Designing a minibinder against a thioredoxin-like fold protein

A phenylalanine in a surface loop is the landmark of this site on a thioredoxin-like fold domain-containing protein from Burkholderiales. Basic side chains lie to one side of it, and a largely nonpolar loop to the other. Nothing here is measured: structures and binding effects alike are computational predictions.

Target sequence: MTTATATPSESRPKASALPLPSSLKAAATSAASRGQPLVVMTTLDGCPYCEVVRNNYLLPMLKSGEIEAVQIDVLDKRRNLQDFEGELVSPADQARAWKARFTPTVLFFDARGRELAERLVGMALPDFYGAYLDARLREARAKLR

Starting 68-residue minibinder: QRSERLRRLRREFMRFLRRHGIRIPEDAIYSAFAGFADDGDVDEDDEEQVREMMEQYLRQYRAYRRRQ

Computed backbone of the complex, before any changes:
């Protein structure tokens, strides 16, 4: 057997995805217990700037333990997600409720679902995105202490 | 005329980007708005969110220009 083909699921970089949460309330509570905001990225397949934000910033920081981060797909109507009030919603409905269907949007939550810093919408100045992200994280962490 | 809201909002965003010399590929712009197109509706809250985003971009752009 000499197959060198990667299947579509194998060739897609699943390791480049942030965790898909089953509960925002649980994820944010866990993050807050460690003095961290829950970082949420809204995303969709084929979104180039979503790939940049995820791969160049959020995923490396998650793997190093610097942040607590999850993602939700703005078109995903199939999965169930527990929101901050304990209700089951789809990821698509949650993104709509946050008015965060423009992708990527990066949000910073406490355990009660309050935003701890101004969300980052899109990527206007790619060279400065890291500085904007760092500033938001510092602000969010300060409000959690 | 109501189906025009999304196209108008996207055009407004593109004009804003051009006015300030912010270069974003067209496919990235269309993909960023894909979540709105799913149900075909753009409401006042969606329009407000995009305009708030443009204000955020403008603040960043003005700060950048002051450093240049």

That phenylalanine is target Phe102, and the binder surrounds it with Phe13, Ala32, Phe33, Phe36 and Met53. Binder aspartates pair with target Lys77, Arg96, Lys99 and Arg101, while binder helix 3 runs along target residues 118 to 125. Each candidate edits the working design, meaning the best binder so far, and is compared with it.

1. The first candidate carries p.Pro25Ile, p.Ala28Leu and p.Gln60Asn, and its predicted affinity is lower than the start's. Loop residue Pro25 and Ala28 in helix 2 only graze target Tyr49 and Pro48, respectively, while Gln60 in helix 3 rests against target Tyr132. The edited binder cannot be placed reliably, so no single edit can be blamed.

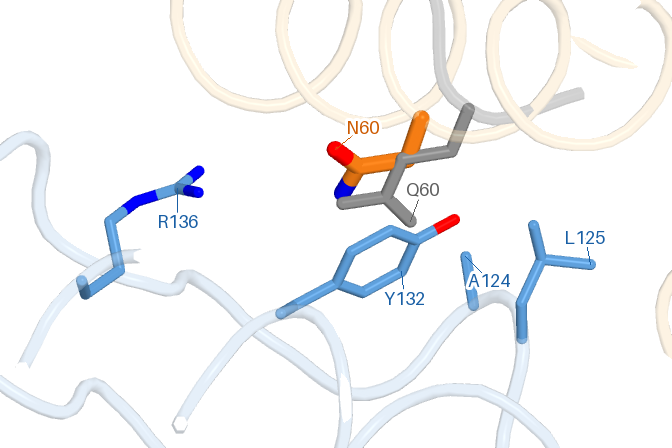
The p.Gln60Asn edit near target Tyr132 and Arg136, with the old side chain gray, the new one orange and target residues blue. Only one of the repeated predictions is pictured each time, with dashes for its possible hydrogen bonds; some don't hold up in repeat predictions, and the text doesn't count them.

2. Judged against the working design, p.Asp43Leu, p.Asp46Tyr and p.Tyr57Trp leave predicted binding about the same. Loop position 43 loses a faint contact with target Arg96. In helix 3, Tyr46 gives up the salt bridge to target Arg101, though binder Asp41 picks one up. Trp57 covers more of target residues 121 to 124 but drops the hydrogen bond to the Met123 backbone. Gains and losses may cancel, and the edits are not kept.

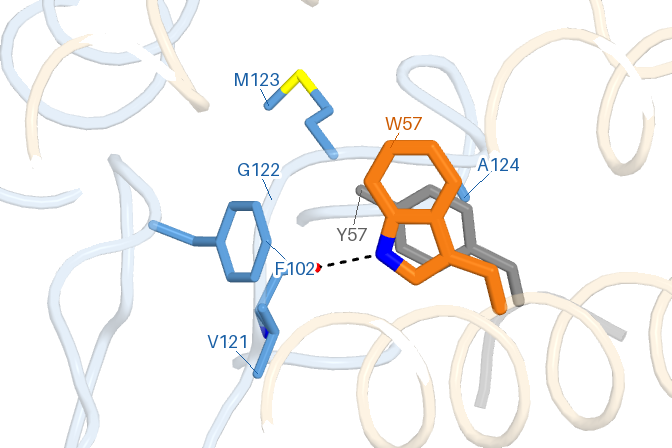
The p.Tyr57Trp edit beside target Val121, Gly122, Met123 and Ala124.

3. It seems that p.Ala32Ser, in helix 2, is favorable to predicted binding. Alanine already touches target Phe102 and shares a main-chain hydrogen bond with target Thr103. Serine keeps both and adds a side-chain bond to the Thr103 backbone, which probably outweighs the loss of binder Asp45's salt bridge to target Lys99. This becomes the working design.

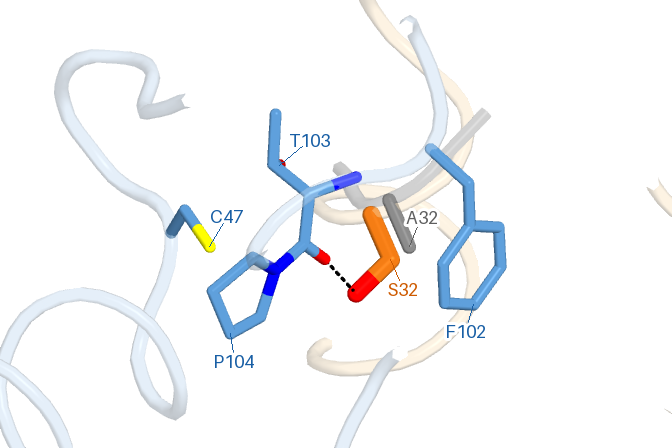
The p.Ala32Ser edit beside target Phe102 and Thr103.

4. If p.Gln60Arg is applied, binding is predicted to fall sharply. Glutamine lies against target Tyr132, whereas the arginine candidate has no dependable placement. A longer, positive side chain may be unwelcome so near target Arg136. Gln60 stays.

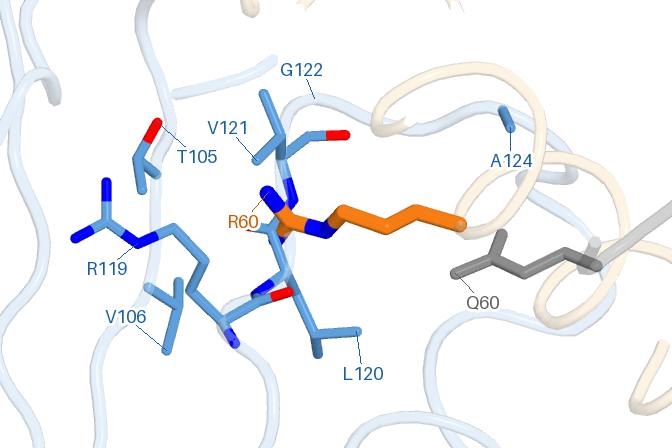
The p.Gln60Arg variant laid onto the earlier pose, with target Arg119, Leu120 and Val121.

5. With p.Asp41Pro in the binder's acidic loop, predicted affinity roughly matches the working design. A glancing contact with target Arg101 gives way to one with Arg96. Binder Asp38 and Asp45 gain salt bridges, while Gln56 and Tyr57 lose hydrogen bonds to the target Val121 backbone. The trade looks even, and the proline is not adopted.

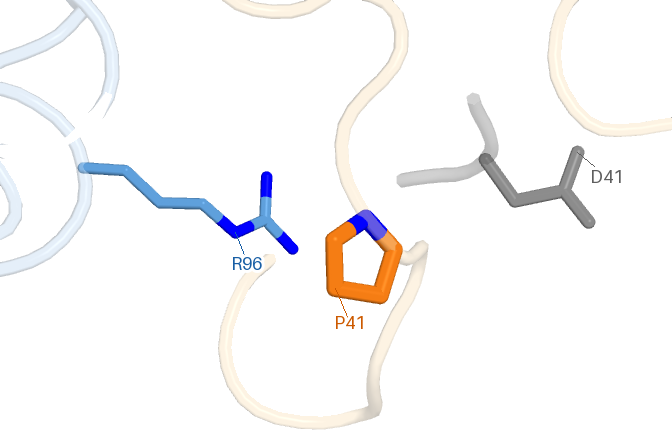
The p.Asp41Pro edit near target Arg96, with the old binder laid onto the new pose.

6. Against the working design, p.Ala28Gln confers improved predicted binding. In helix 2, alanine hardly reaches target Pro48. Glutamine is long enough to lie against target Tyr49 and hydrogen-bond to its backbone, a plausible source of the gain. It joins Ser32 in the working design.

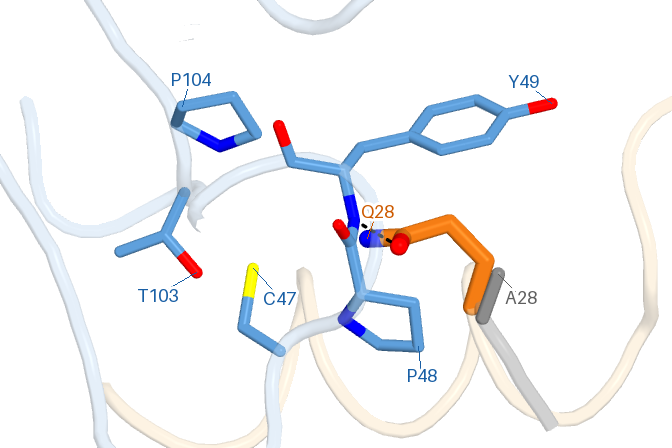
The p.Ala28Gln edit beside target Pro48 and Tyr49.

7. Placed in the working design, p.Ser32His appears strongly unfavorable to predicted binding. Serine fits against target Phe102 and bonds to the Thr103 backbone; with histidine, no trustworthy complex emerges. The ring may be hard to accommodate as the binder currently sits, and Ser32 is retained.

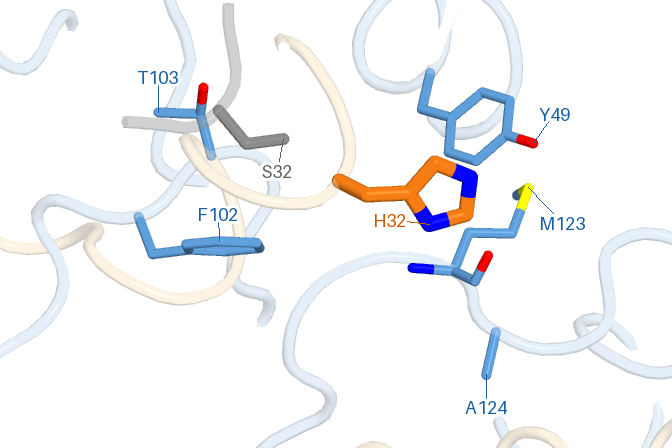
The p.Ser32His variant laid onto the earlier pose, near target Tyr49, Phe102 and Thr103.

8. If p.Phe36Val, p.Gln49Leu and p.Tyr57His are applied, binding is expected to drop steeply. Loop residue Phe36 covers target Arg101 and Phe102. In helix 3, Gln49 bonds to the target Lys99 backbone, and Tyr57 to those of Val121 and Met123. Smaller side chains at 36 and 57 and a nonpolar one at 49 put all this at risk, and the docking becomes uncertain. The set is rejected.

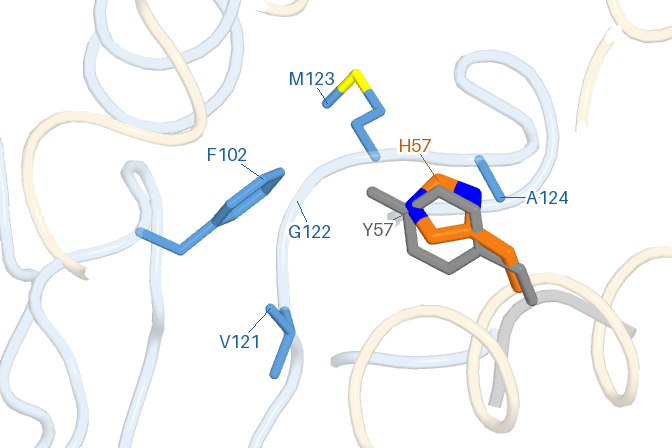
The p.Tyr57His edit laid onto the earlier pose, beside target Val121, Gly122 and Met123.

9. The candidate with p.Gly35Leu, p.Asp46Leu and p.Gln56Met has much lower predicted affinity and no settled binding mode. Loop residue Gly35 skims target Leu44, Val74, Leu75 and Arg101, perhaps leaving little room for leucine. The other edits remove Asp46's charge beside target Arg101 and the Gln56 amide that bonds to target Glu118, Arg119 and Val121. Their separate costs are unknown, and none is kept.

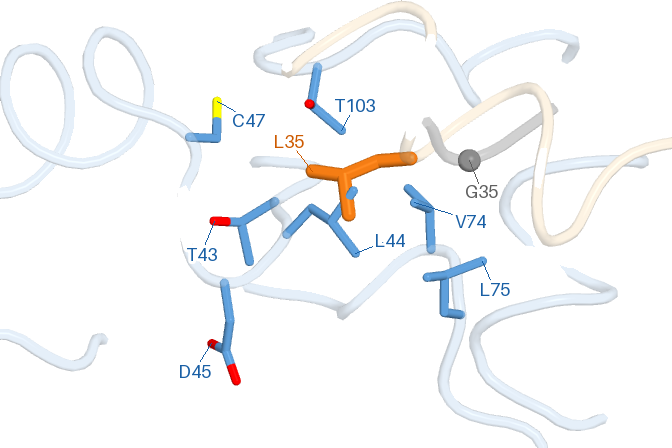
The p.Gly35Leu edit laid onto the earlier pose, among target Leu44, Val74 and Leu75.

10. Compared with the working design, p.Gly35Ala, p.Asp38Gln and p.Arg59Glu greatly diminish predicted binding. Gly35 gains a methyl group, and Asp38, which touches target Leu75, loses its charge. In helix 3, Arg59's salt bridge to target Glu118 is exchanged for likely repulsion. With the complex poorly defined, the culprit is unclear, and all are dropped.

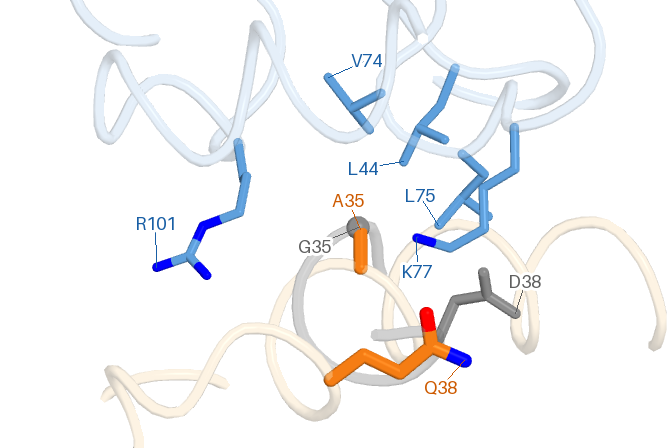
The p.Gly35Ala and p.Asp38Gln edits near target Leu44, Leu75, Lys77 and Arg101.

11. It seems that p.Asp39Glu is highly unfavorable to predicted binding. This loop aspartate bridges target Arg96 and Arg101, while glutamate holds no lasting contact. Binder Gln28 and Gln56 also lose hydrogen bonds, to target Tyr49 and Glu118. Since the charge is unchanged, geometry is the likely explanation. Asp39 stays.

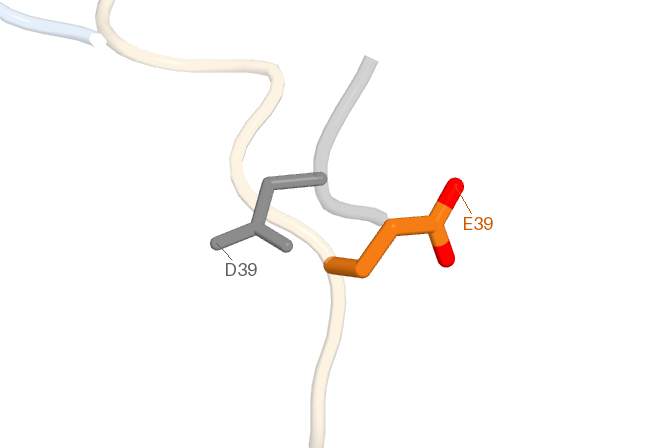
The p.Asp39Glu edit with the old binder laid onto the new pose, and no target residue close enough to draw.

12. If p.Ser32Glu, p.Phe36Asn and p.Asp39Asn are applied, predicted binding goes far down, with no convincing placement left. The edits put an acid beside the target Thr103 backbone, take an aromatic ring from target Phe102, and neutralize the partner of target Arg96 and Arg101. Any of these could be costly, and the candidate is discarded.

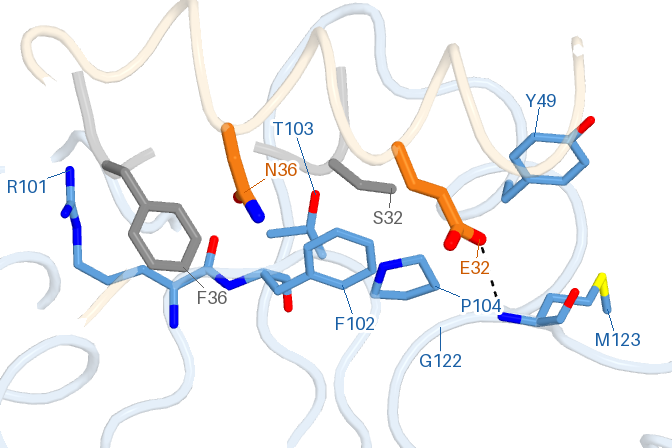
The p.Ser32Glu and p.Phe36Asn edits around target Arg101, Phe102 and Thr103.

13. With p.Asp41Glu, predicted affinity decreases relative to the working design. Either acid only brushes target Arg96 and Arg101, and binder Pro25 even gains contact with target Tyr49. The contacts do not explain the loss. Asp41 remains.

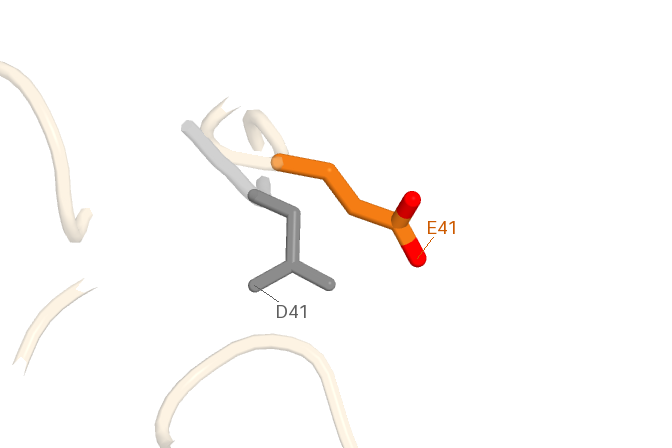
The p.Asp41Glu edit, with no target residue close enough to draw.

14. Judged against the working design, p.Asp27Ile confers weaker predicted binding. This helix 2 aspartate lightly touches target Pro48, and isoleucine finds no stable partner. Farther away, binder Tyr57 loses its bond to the target Val121 backbone while Gln60 gains one to target Tyr132, so the cost may be indirect. The edit is left out.

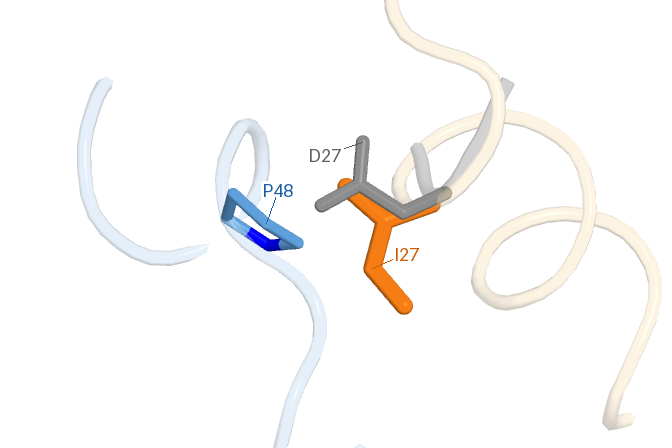
The p.Asp27Ile edit beside target Pro48.

15. Together, p.Gln28Met, p.Phe33Tyr and p.Ala34Ile, all in helix 2, look very unfavorable to predicted binding. Methionine cannot reproduce Gln28's hydrogen bond to target Tyr49, tyrosine adds a hydroxyl near target Phe102, and isoleucine adds bulk where alanine skirts target Leu44 and Leu75. The binder's position becomes too uncertain to separate these effects, and none carries forward.

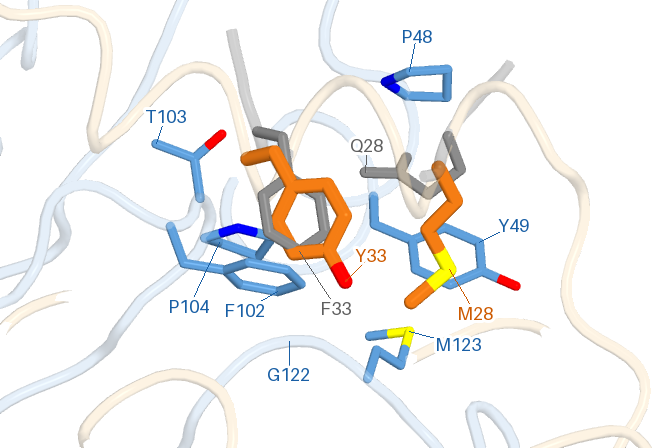
The p.Gln28Met and p.Phe33Tyr edits laid onto the earlier pose, near target Tyr49 and Phe102.

16. If p.Arg23Lys, p.Ile24Leu and p.Gln56Asn are applied, binding is expected to decline heavily. In the loop, position 23 loses its slight contact with target Tyr49, and Leu24 merely grazes the residue that Ile24 rested on. Asn56 loses glutamine's hydrogen bonds to target Glu118 and the Arg119 and Val121 backbones. Its shorter reach is a reasonable suspect, though it is not tested alone. The working design stands.

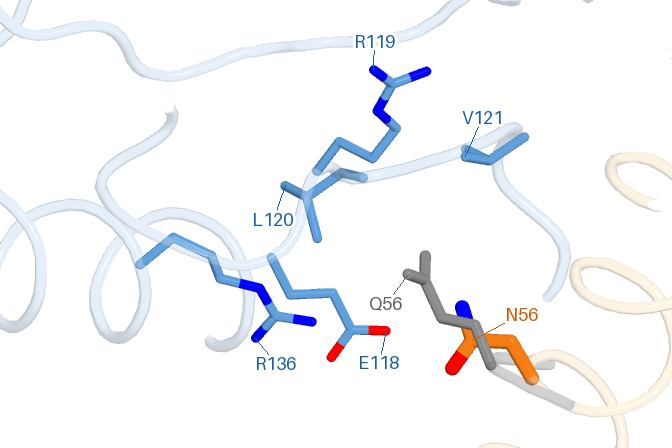
The p.Gln56Asn edit near target Glu118, Arg119 and Val121.

17. The p.Ser32Asp candidate has far lower predicted affinity and cannot be docked with any certainty. Serine can donate a hydrogen bond to the target Thr103 backbone. A charged aspartate cannot, and may be costly to bury beside target Phe102. It is not kept.

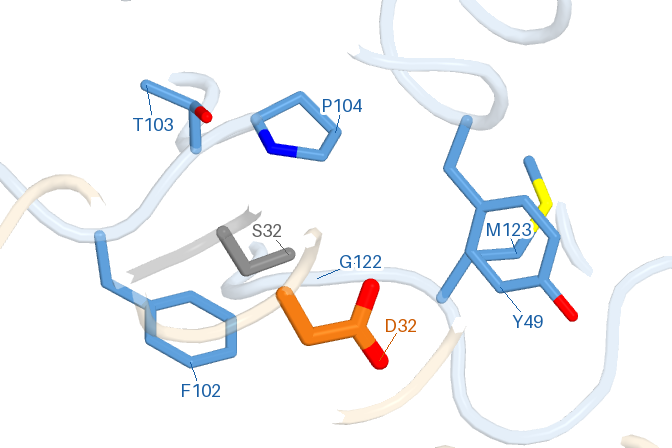
The p.Ser32Asp variant laid onto the earlier pose, beside target Phe102 and Thr103.

18. Against the working design, p.Ser32His, p.Glu52Leu and p.Glu55Arg confer improved predicted binding. His32 preserves the bonds to target Thr103 but lies against target Tyr49 and Gly122 instead of Phe102. Binder Gln28 switches its hydrogen bonding to the target Met123 and Ala124 backbones, while Phe13 and Ile24 lose their contacts. In helix 3, Leu52 meets target Glu118, Arg119 and Val121, where glutamate made no consistent contact; position 55 stays off the target. Histidine alone fared badly in candidate 7, so it apparently needs one or both companions, perhaps the new leucine contact. All three are kept.

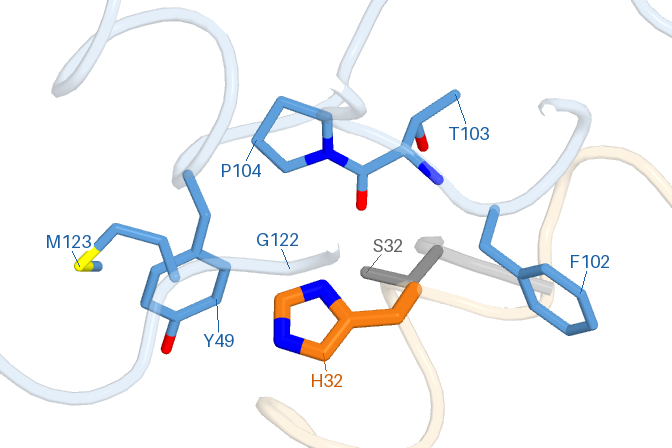
The p.Ser32His edit among target Tyr49, Thr103 and Gly122.

Candidate 18 is the best overall, with a confidently modelled interface and far better predicted binding than the start. Its net edits are p.Ala28Gln, p.Ala32His, p.Glu52Leu and p.Glu55Arg.

Final sequence: QRSERLRRLRREFMRFLRRHGIRIPEDQIYSHFAGFADDGDVDEDDEEQVRLMMRQYLRQYRAYRRRQ

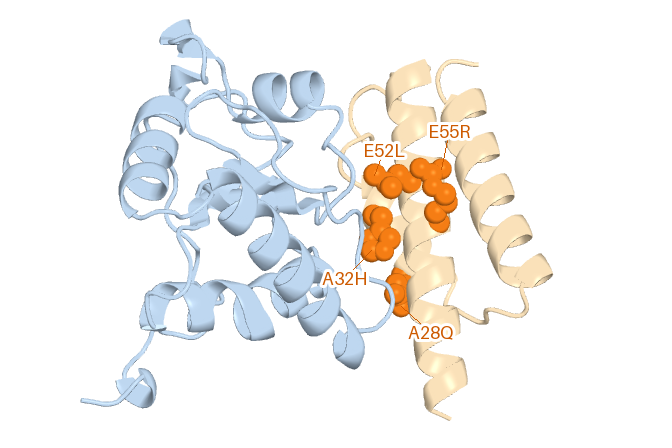
The final complex, with the target pale blue, the binder pale orange and side chains that differ from the start as orange spheres.

For this target, the predictions favor a nonpolar cradle for Phe102, built from binder Phe33, Phe36, Val50 and Met53, with acids facing target Arg96, Lys99 and Arg101. Aspartate at binder position 39 matters particularly, whereas the acids at 41, 43 and 46 can be lost in some combinations with little predicted change.

They also favor hydrogen bonds to the target's exposed backbone: glutamine at binder positions 28 and 56, tyrosine at 57, and serine at 32, or histidine when Leu52 and Arg55 accompany it. Along helix 3, binder Leu52 lies against target Val121, Arg59 pairs with target Glu118, Gln60 meets target Tyr132, and Tyr64 covers target Leu125 and Phe128.

The predictions argue against an acid at binder position 32, glutamate at 39 or 41, isoleucine at 27 and arginine at 60. Enlarging Gly35, shrinking Phe36 and replacing Gln56 also look risky, although that evidence comes only from combined edits.